How does a small protein hold on to the exposed edge of a sheet? This site, on an 8-oxo-dGTP diphosphatase from Spirochaetales, offered backbone groups that could hydrogen-bond just as well to water, alongside valines, tyrosines and neighboring loops. A binder had to cover the greasy parts without leaving the polar ones stranded.

Here is the target: MSKVSIACIALLNGKILVAHRNPTGQMGGRWEFPGGKVEPGETDKEAVVREIKEEFGITVVYVGKKIAETSFIHNEEKVLLHAYRIYVPHDGIEKKYTLTEHTEYNWIPVEDVAKLNFVDSDLLLYPKVKSYILEELKK

And here is the starting design, a helical minibinder of 66 residues: QRERERELTPRERKAFRKELRRKGINPEYLWREFRREGLSEVEIVRKLRELASGEAPEQMRKFARQ

Computed backbone of the complex, before any changes:
Amino acid sequence: MSKVSIACIALLNGKILVAHRNPTGQMGGRWEFPGGKVEPGETDKEAVVREIKEEFGITVVYVGKKIAETSFIHNEEKVLLHAYRIYVPHDGIEKKYTLTEHTEYNWIPVEDVAKLNFVDSDLLLYPKVKSYILEELKK
Amino acid sequence: QRERERELTPRERKAFRKELRRKGINPEYLWREFRREGLSEVEIVRKLRELASGEAPEQMRKFARQ
């Protein structure tokens, strides 16, 4: 039985949203793309909307396409990880979000992910996320 | 096209909003933004149906502020 998690890629003013995990837990104190587990009865896109609201207090405007996927083993179970482009209100850089699961967040150039101490599973997504974002910036 | 250009009943609106939310589309936010752009309620529903069908990345550009 495979579990599904989603990761969210918001792009605003040429930068993407990353968040720093609370210091406790297996991957504590690392940076990640916002996300979480898909719950029974939810679509992936419903989970994106719910997780972003719970974690940042943001009402997602639109969940776009799945831009990357990978899998990994956690506690002897296969976990599917699906990355979605998301669209948030355009004033997100200027407003402070209310954080419930993270110590801080930042809007960074996609290239700067490689300079951060990032969660291992999200790094599996990174080559495709970077390629996608660089193409989006050419538009 | 003309037969789809009437306002939705309350029941139809509820079902439509549920469909949109299952697809990750925020009907209240987008409704408000399209009204600010001067679209009628019929035109807003048409735009939201286009988004629901997967045809609308261009309409979302302004919300991304590239």

Every structure we will discuss was predicted, and every outcome was computed from the modelled interface rather than measured. Each trial made replacements in the current lead, which at first was the starting design. The replaced residues always belonged to the binder.

## Trial 1: Arg22Leu/Ala64Ile

Arg22, in the first helix, hydrogen-bonded through its backbone to the target's Thr43, while Ala64, in the fourth, rested against target Tyr87. For this variant, predicted affinity fell relative to the current lead. No reliable bound arrangement emerged. A branched isoleucine may have been too bulky for alanine's place, but we could not separate the two replacements.

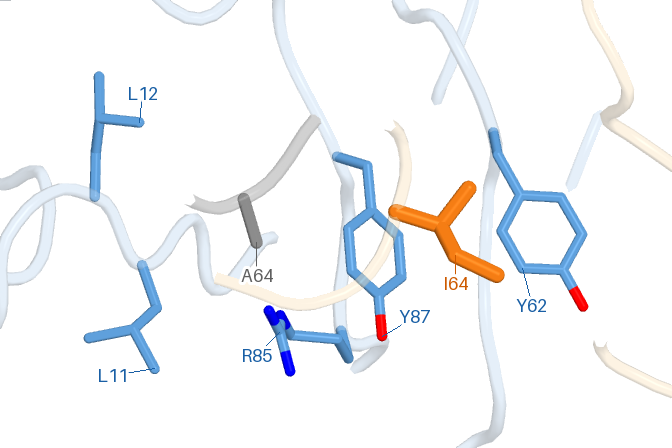
Ala64Ile overlaid on the earlier pose, with the old side chain gray, the new one orange and target residues, including Leu12 and Tyr87, blue. Dashes in these pictures mark polar contacts in a single prediction; the text counts only contacts that most of the models share.

## Trial 2: Glu58Ser/Met60Phe

Both positions lay in the fourth helix. Glu58 had no lasting contact, whereas Met60 nestled among the target's Val61, Tyr62 and Tyr87. The change seemed to hurt predicted binding, and the binder's placement became uncertain. Perhaps flexible methionine followed that surface in a way a rigid ring could not.

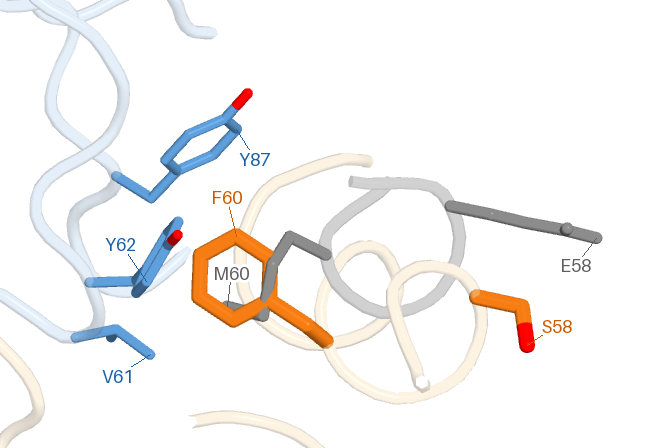
Met60Phe and Glu58Ser, with target Val61, Tyr62 and Tyr87.

## Trial 3: Lys23Ala/Gly24Ala

Lys23, ending the first helix, grazed the target's Lys45 and Val63. Gly24, in the following loop, shared a backbone hydrogen bond with that same valine. With both alanines in place, the modelled binder plausibly bound worse. Its contacts were unresolved, but glycine allows backbone angles that alanine resists, and this loop may have needed them.

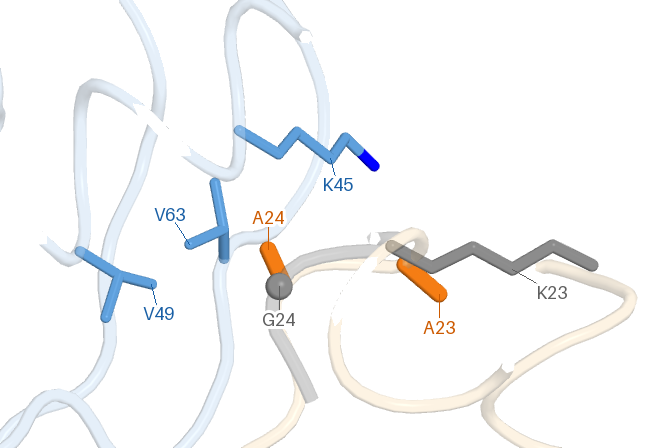
Gly24Ala and Lys23Ala overlaid on the earlier pose, beside target Lys45, Val49 and Val63.

## Trial 4: Arg22Trp/Phe63Trp

Here tryptophan replaced both Arg22, with its backbone bond to target Thr43, and Phe63, which leaned from the fourth helix onto target Val61. Affinity was estimated to be lower than that of the current lead. The prediction settled on no trustworthy complex; either large ring might have been hard to accommodate.

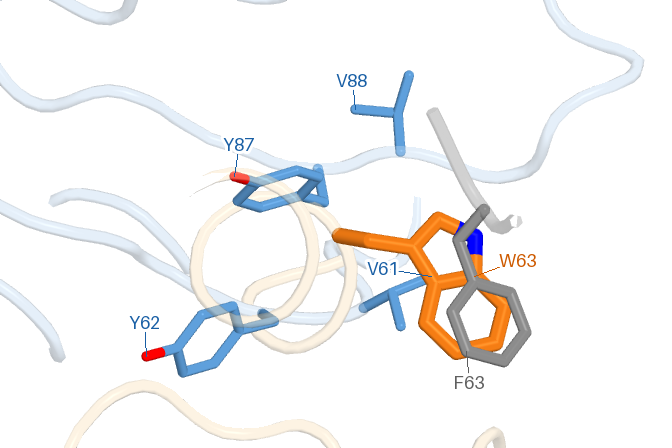
Phe63Trp overlaid on the earlier pose, near target Val61, Tyr87 and Val88.

## Trial 5: Asn26Asp/Met60Phe

The loop residue Asn26 hydrogen-bonded to the backbone of target Val60, and both touched and paired backbones with target Val61. Met60 covered that valine and the nearby tyrosines. In this binder, the pair reduced predicted binding, leaving no dependable contacts to inspect. Aspartate lacks asparagine's side-chain hydrogen-bond donor and might sit poorly beside backbone carbonyls, although Met60Phe was also under suspicion.

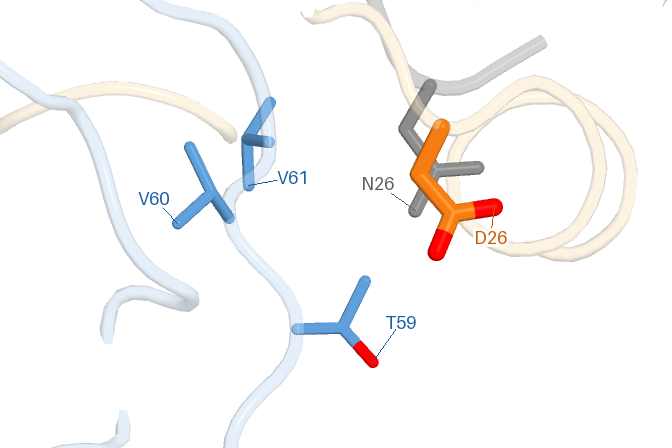
Asn26Asp beside target Thr59, Val60 and Val61.

## Trial 6: Arg22Glu/Arg65Ala

This trial reversed the charge of Arg22, by the target's Thr43, and trimmed Arg65, a fourth-helix residue that brushed target Asn13 and His90. What it produced was weaker predicted binding, with no clear docking position. Losing positive charge may have mattered, but the modest original contacts did not explain the result.

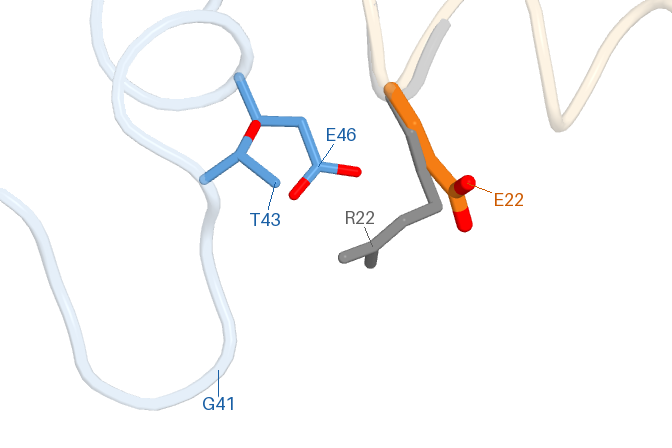
Arg22Glu overlaid on the earlier pose, near target Gly41, Thr43 and Glu46.

## Trial 7: Asn26Asp/Phe63Tyr

Asn26 and Phe63 both touched the target's Val61, and the asparagine also bonded to the target's backbone. For this variant, computed affinity dropped below that of the current lead. The binder could not be placed with confidence. Aspartate at 26 had now accompanied a loss with different partners, which suggested that the strand edge disfavored its charge.

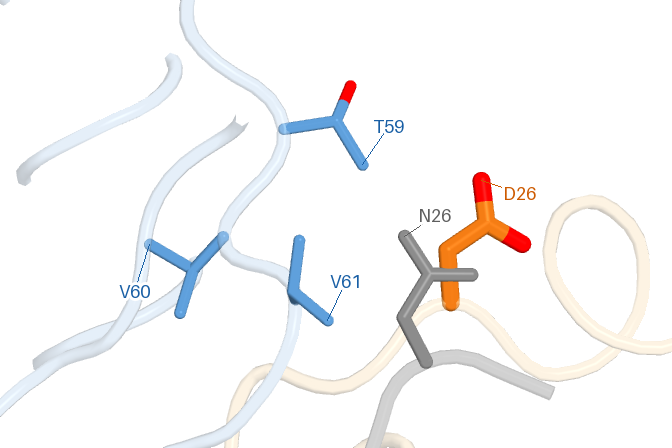
Asn26Asp overlaid on the earlier pose, along target Thr59, Val60 and Val61.

## Trial 8: Arg22Glu/Phe63Tyr

Two familiar replacements came together, at Arg22, whose backbone reached target Thr43, and Phe63, which lay on target Val61. The change seemed to do about nothing to predicted binding, so the starting design remained the current lead.

Yet the contacts moved. Glu22 held nothing steadily, while Tyr63 lay against the target's Leu12, Tyr87 and His90. A gain may have cancelled a loss, or both replacements may have been nearly neutral.

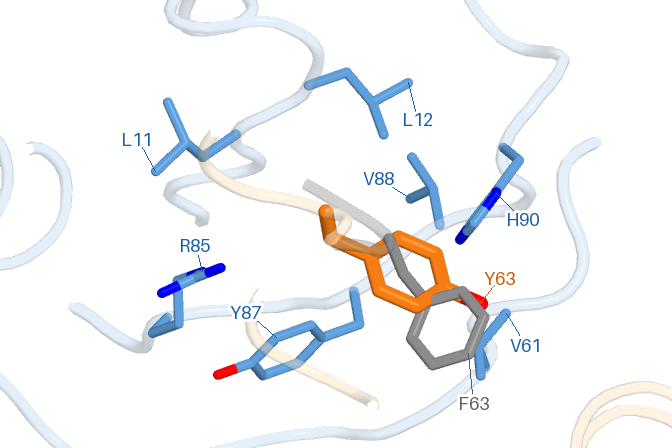
Phe63Tyr, with the old binder overlaid on the new pose, among target Leu12, Val61, Tyr87 and His90.

## Trial 9: Arg49Lys/Ala56Glu

Neither Arg49, in the third helix, nor Ala56, in the loop after it, had any persistent contact with the target. With these replacements in place, the modelled binder plausibly bound better, and it became the current lead.

Lys49 still made no steady contact, but Glu56 reached the target's Tyr62 and Tyr87 and hydrogen-bonded to the latter. Glutamate can lay its methylenes against a ring while accepting a bond from a tyrosine hydroxyl. That was a likely contribution, though it was never tested alone.

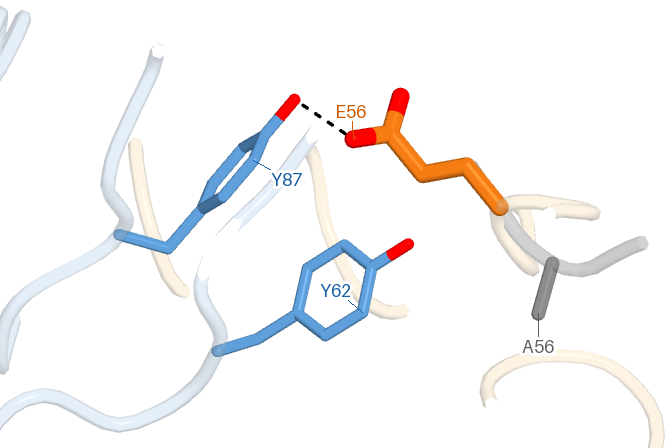
Ala56Glu with target Tyr62 and Tyr87.

## Trial 10: Ile25Phe/Arg61Glu

Ile25, in the first loop, pressed on the target's Tyr62. Arg61, in the fourth helix, sat near another positive charge, target Lys139. Affinity was estimated to be far lower than that of the current lead, and no credible complex emerged. Reversing the charge looked favorable on paper, so perhaps phenylalanine crowded the loop away from the strand, but either replacement could have been responsible.

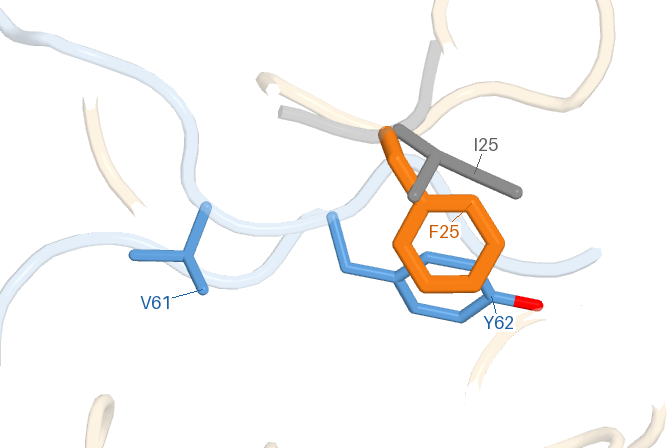
Ile25Phe with target Val61 and Tyr62.

## Trial 11: Asn26Asp/Tyr29Phe

Asn26 still paired backbones with the target's Val61, and Tyr29, in the second helix, lay across target Val61 and Pro89. In this binder, the replacements reduced computed binding. The bound geometry was doubtful. Aspartate was again the common thread, although losing the tyrosine hydroxyl may also have cost something.

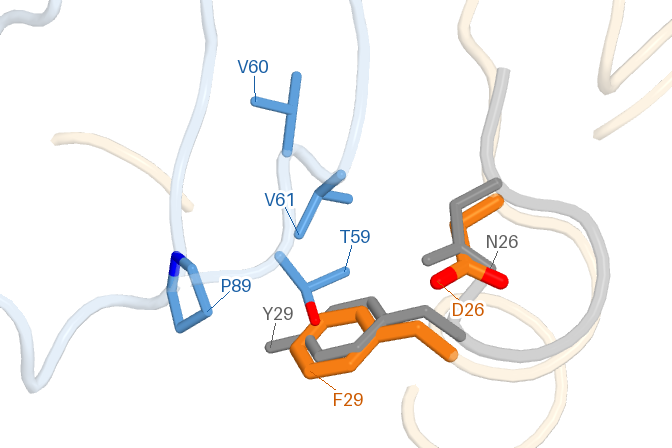
Asn26Asp and Tyr29Phe, with target Val60, Val61 and Pro89.

## Trial 12: Leu30Ser/Gln66Asn

Leu30, in the second helix, helped cover the target's Val61, and the terminal Gln66 touched target His90. Shortening both produced weaker predicted binding. Without a reliable structure, we could only infer that serine left the valine less well covered, or that asparagine fell short of the histidine.

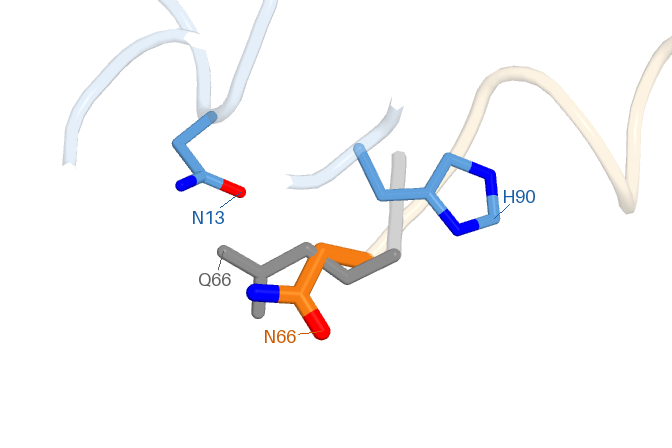
Gln66Asn with target Asn13 and His90.

## Trial 13: Glu33Tyr/Gln66Arg

Glu33, in the second helix, had no regular partner on the target, while Gln66 rested on target His90. For this variant, predicted affinity rose sharply, and it became the current lead.

Tyr33 and Arg66 both lay against His90. Elsewhere, the binder's Tyr29 gained hydrogen bonds to that histidine, and its Phe63 reached target Tyr87. Binder Arg22 lost its bond to target Thr43, and binder Glu56 its packing against Tyr87. Enclosing the histidine with flat aromatic and guanidinium groups may have driven the gain, though neither replacement could claim it alone.

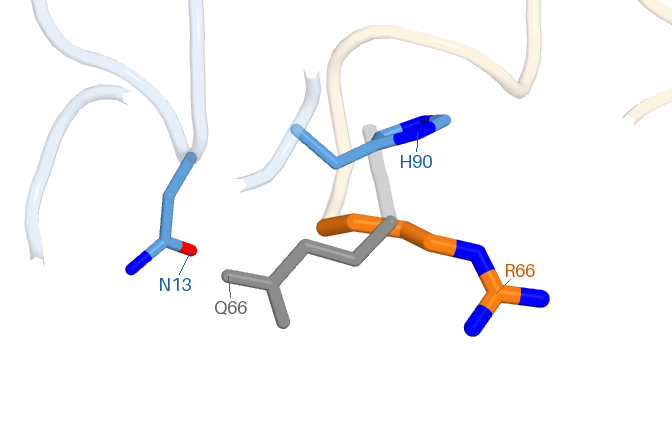
Gln66Arg with target Asn13 and His90.

## Trial 14: Leu30Glu/Arg66Glu

Glutamate now replaced both Leu30, on the target's Val61, and Arg66, on its His90. The change seemed to hurt predicted binding severely, and the binder found no convincing position. Burying a carboxylate against valine would be costly, consistent with the earlier loss involving serine at 30, but the terminal charge reversal could also have contributed.

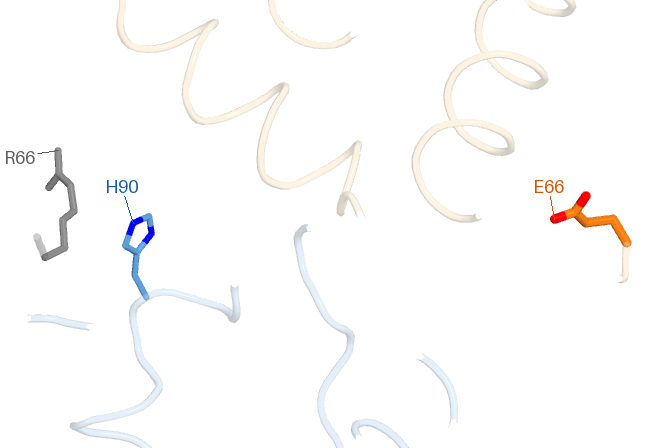
Arg66Glu overlaid on the earlier pose, beside target His90.

## Trial 15: Gly24Arg/Phe63His

Gly24 paired backbones with the target's Val63. Phe63 by now touched target Val61, Tyr87, Val88 and His90, bonding to the last through its own backbone. With both replaced, the modelled binder plausibly bound far worse.

It adopted a different pose, in which neither new residue kept hold of the target. Losing glycine's freedom, exchanging phenylalanine for a smaller polar ring, or both may have undone the original fit.

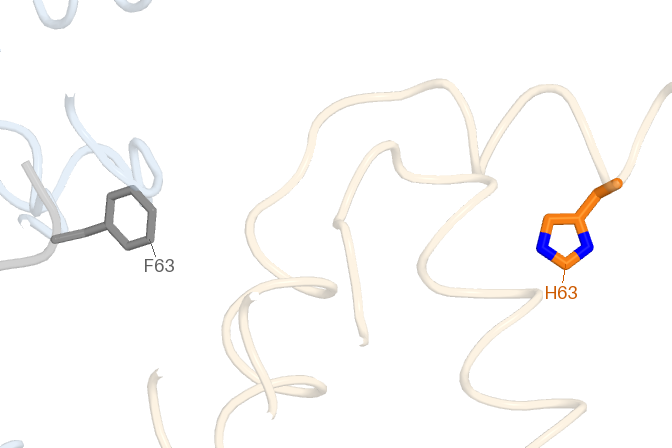
Phe63His, with the old binder overlaid on the new pose and no target residue near enough to draw.

## Trial 16: Pro27Ala/Phe63Tyr

Pro27, starting the second helix, had no stable target contact, while Phe63 sat between the target's Val61 and the stretch from Tyr87 to His90. Affinity was estimated to be higher than that of the current lead, and both replacements were carried forward.

Tyr63 packed against target Leu12, Tyr87, Val88 and His90, adding hydrogen bonds to the backbones of Val88 and His90. Binder Glu56 regained its packing on Tyr87, while binder Tyr29 lost its bonds to His90 and binder Tyr33 lost touch with it. A hydroxyl satisfying the target's backbone offered an attractive explanation. Still, tyrosine had brought no net gain in earlier pairings, so the changed surroundings or Ala27 may have mattered.

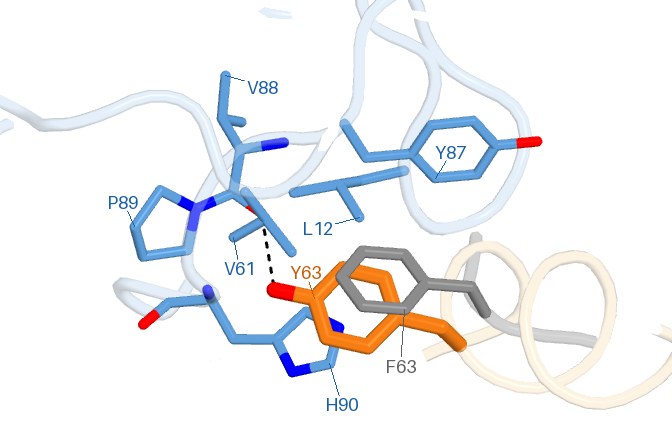
Phe63Tyr among target Leu12, Tyr87, Val88 and His90.

## Trial 17: Lys23Gln/Tyr63Thr

Lys23 only skimmed the target's Lys45 and Val63, whereas Tyr63 was packed and hydrogen-bonded around target Val88 and His90. In this binder, the pair greatly reduced predicted binding. No well-defined complex remained. Threonine kept a hydroxyl, but probably lacked the reach and broad surface to stand in for tyrosine.

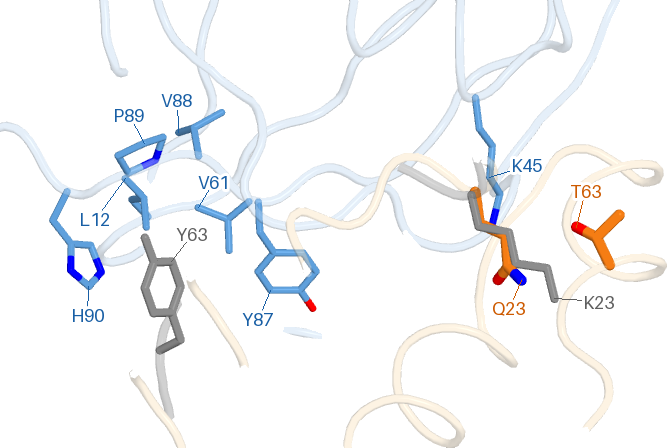
Tyr63Thr and Lys23Gln overlaid on the earlier pose, with target Leu12, Lys45, Tyr87, Val88 and His90.

## What the target wanted

The best design overall came from trial 16. It carried Pro27Ala/Glu33Tyr/Arg49Lys/Ala56Glu/Phe63Tyr/Gln66Arg and was predicted to bind far better than the start, with a confidently modelled interface.

Here is its sequence: QRERERELTPRERKAFRKELRRKGINAEYLWRYFRREGLSEVEIVRKLKELASGEEPEQMRKYARR

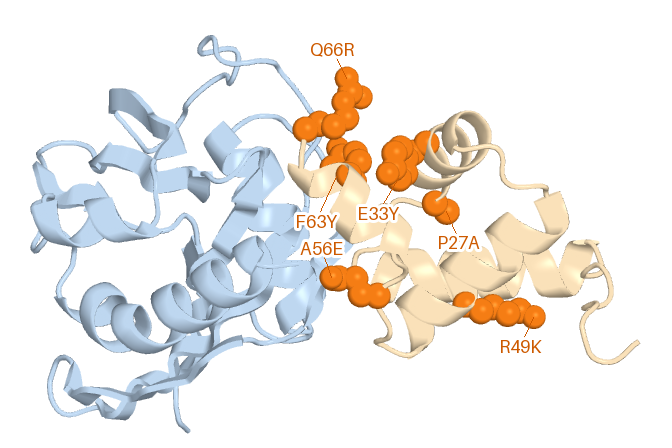
The whole final complex, with the target pale blue, the binder pale orange and side chains that differ from the start as orange spheres.

So what should we take away? The predictions favored a binder loop that paired backbones with the target's Val61 and Val63, with glycine at 24 and neutral asparagine at 26. Around it, the binder's Ile25, Tyr29, Leu30, Leu51 and Met60 supplied hydrophobic cover for target Val61, Tyr62, Tyr87 and Pro89.

Beyond that core, they favored glutamate at 56 against the target's tyrosines, tyrosine at 63 reaching the backbone of target Val88 and His90, and a long arginine at 66 beside that histidine. Binder Tyr33 arrived with the large gain, although its contact did not persist.

They disfavored variants that replaced the loop glycine, put aspartate at 26, made position 30 polar, placed phenylalanine at 25 or 60, or put tryptophan, histidine or threonine at 63. Because replacements always came in pairs, each preference remained an inference. Together, the predictions pointed to preserving the backbone pairing and its greasy surroundings, then adding side chains at the rim that could both pack and hydrogen-bond.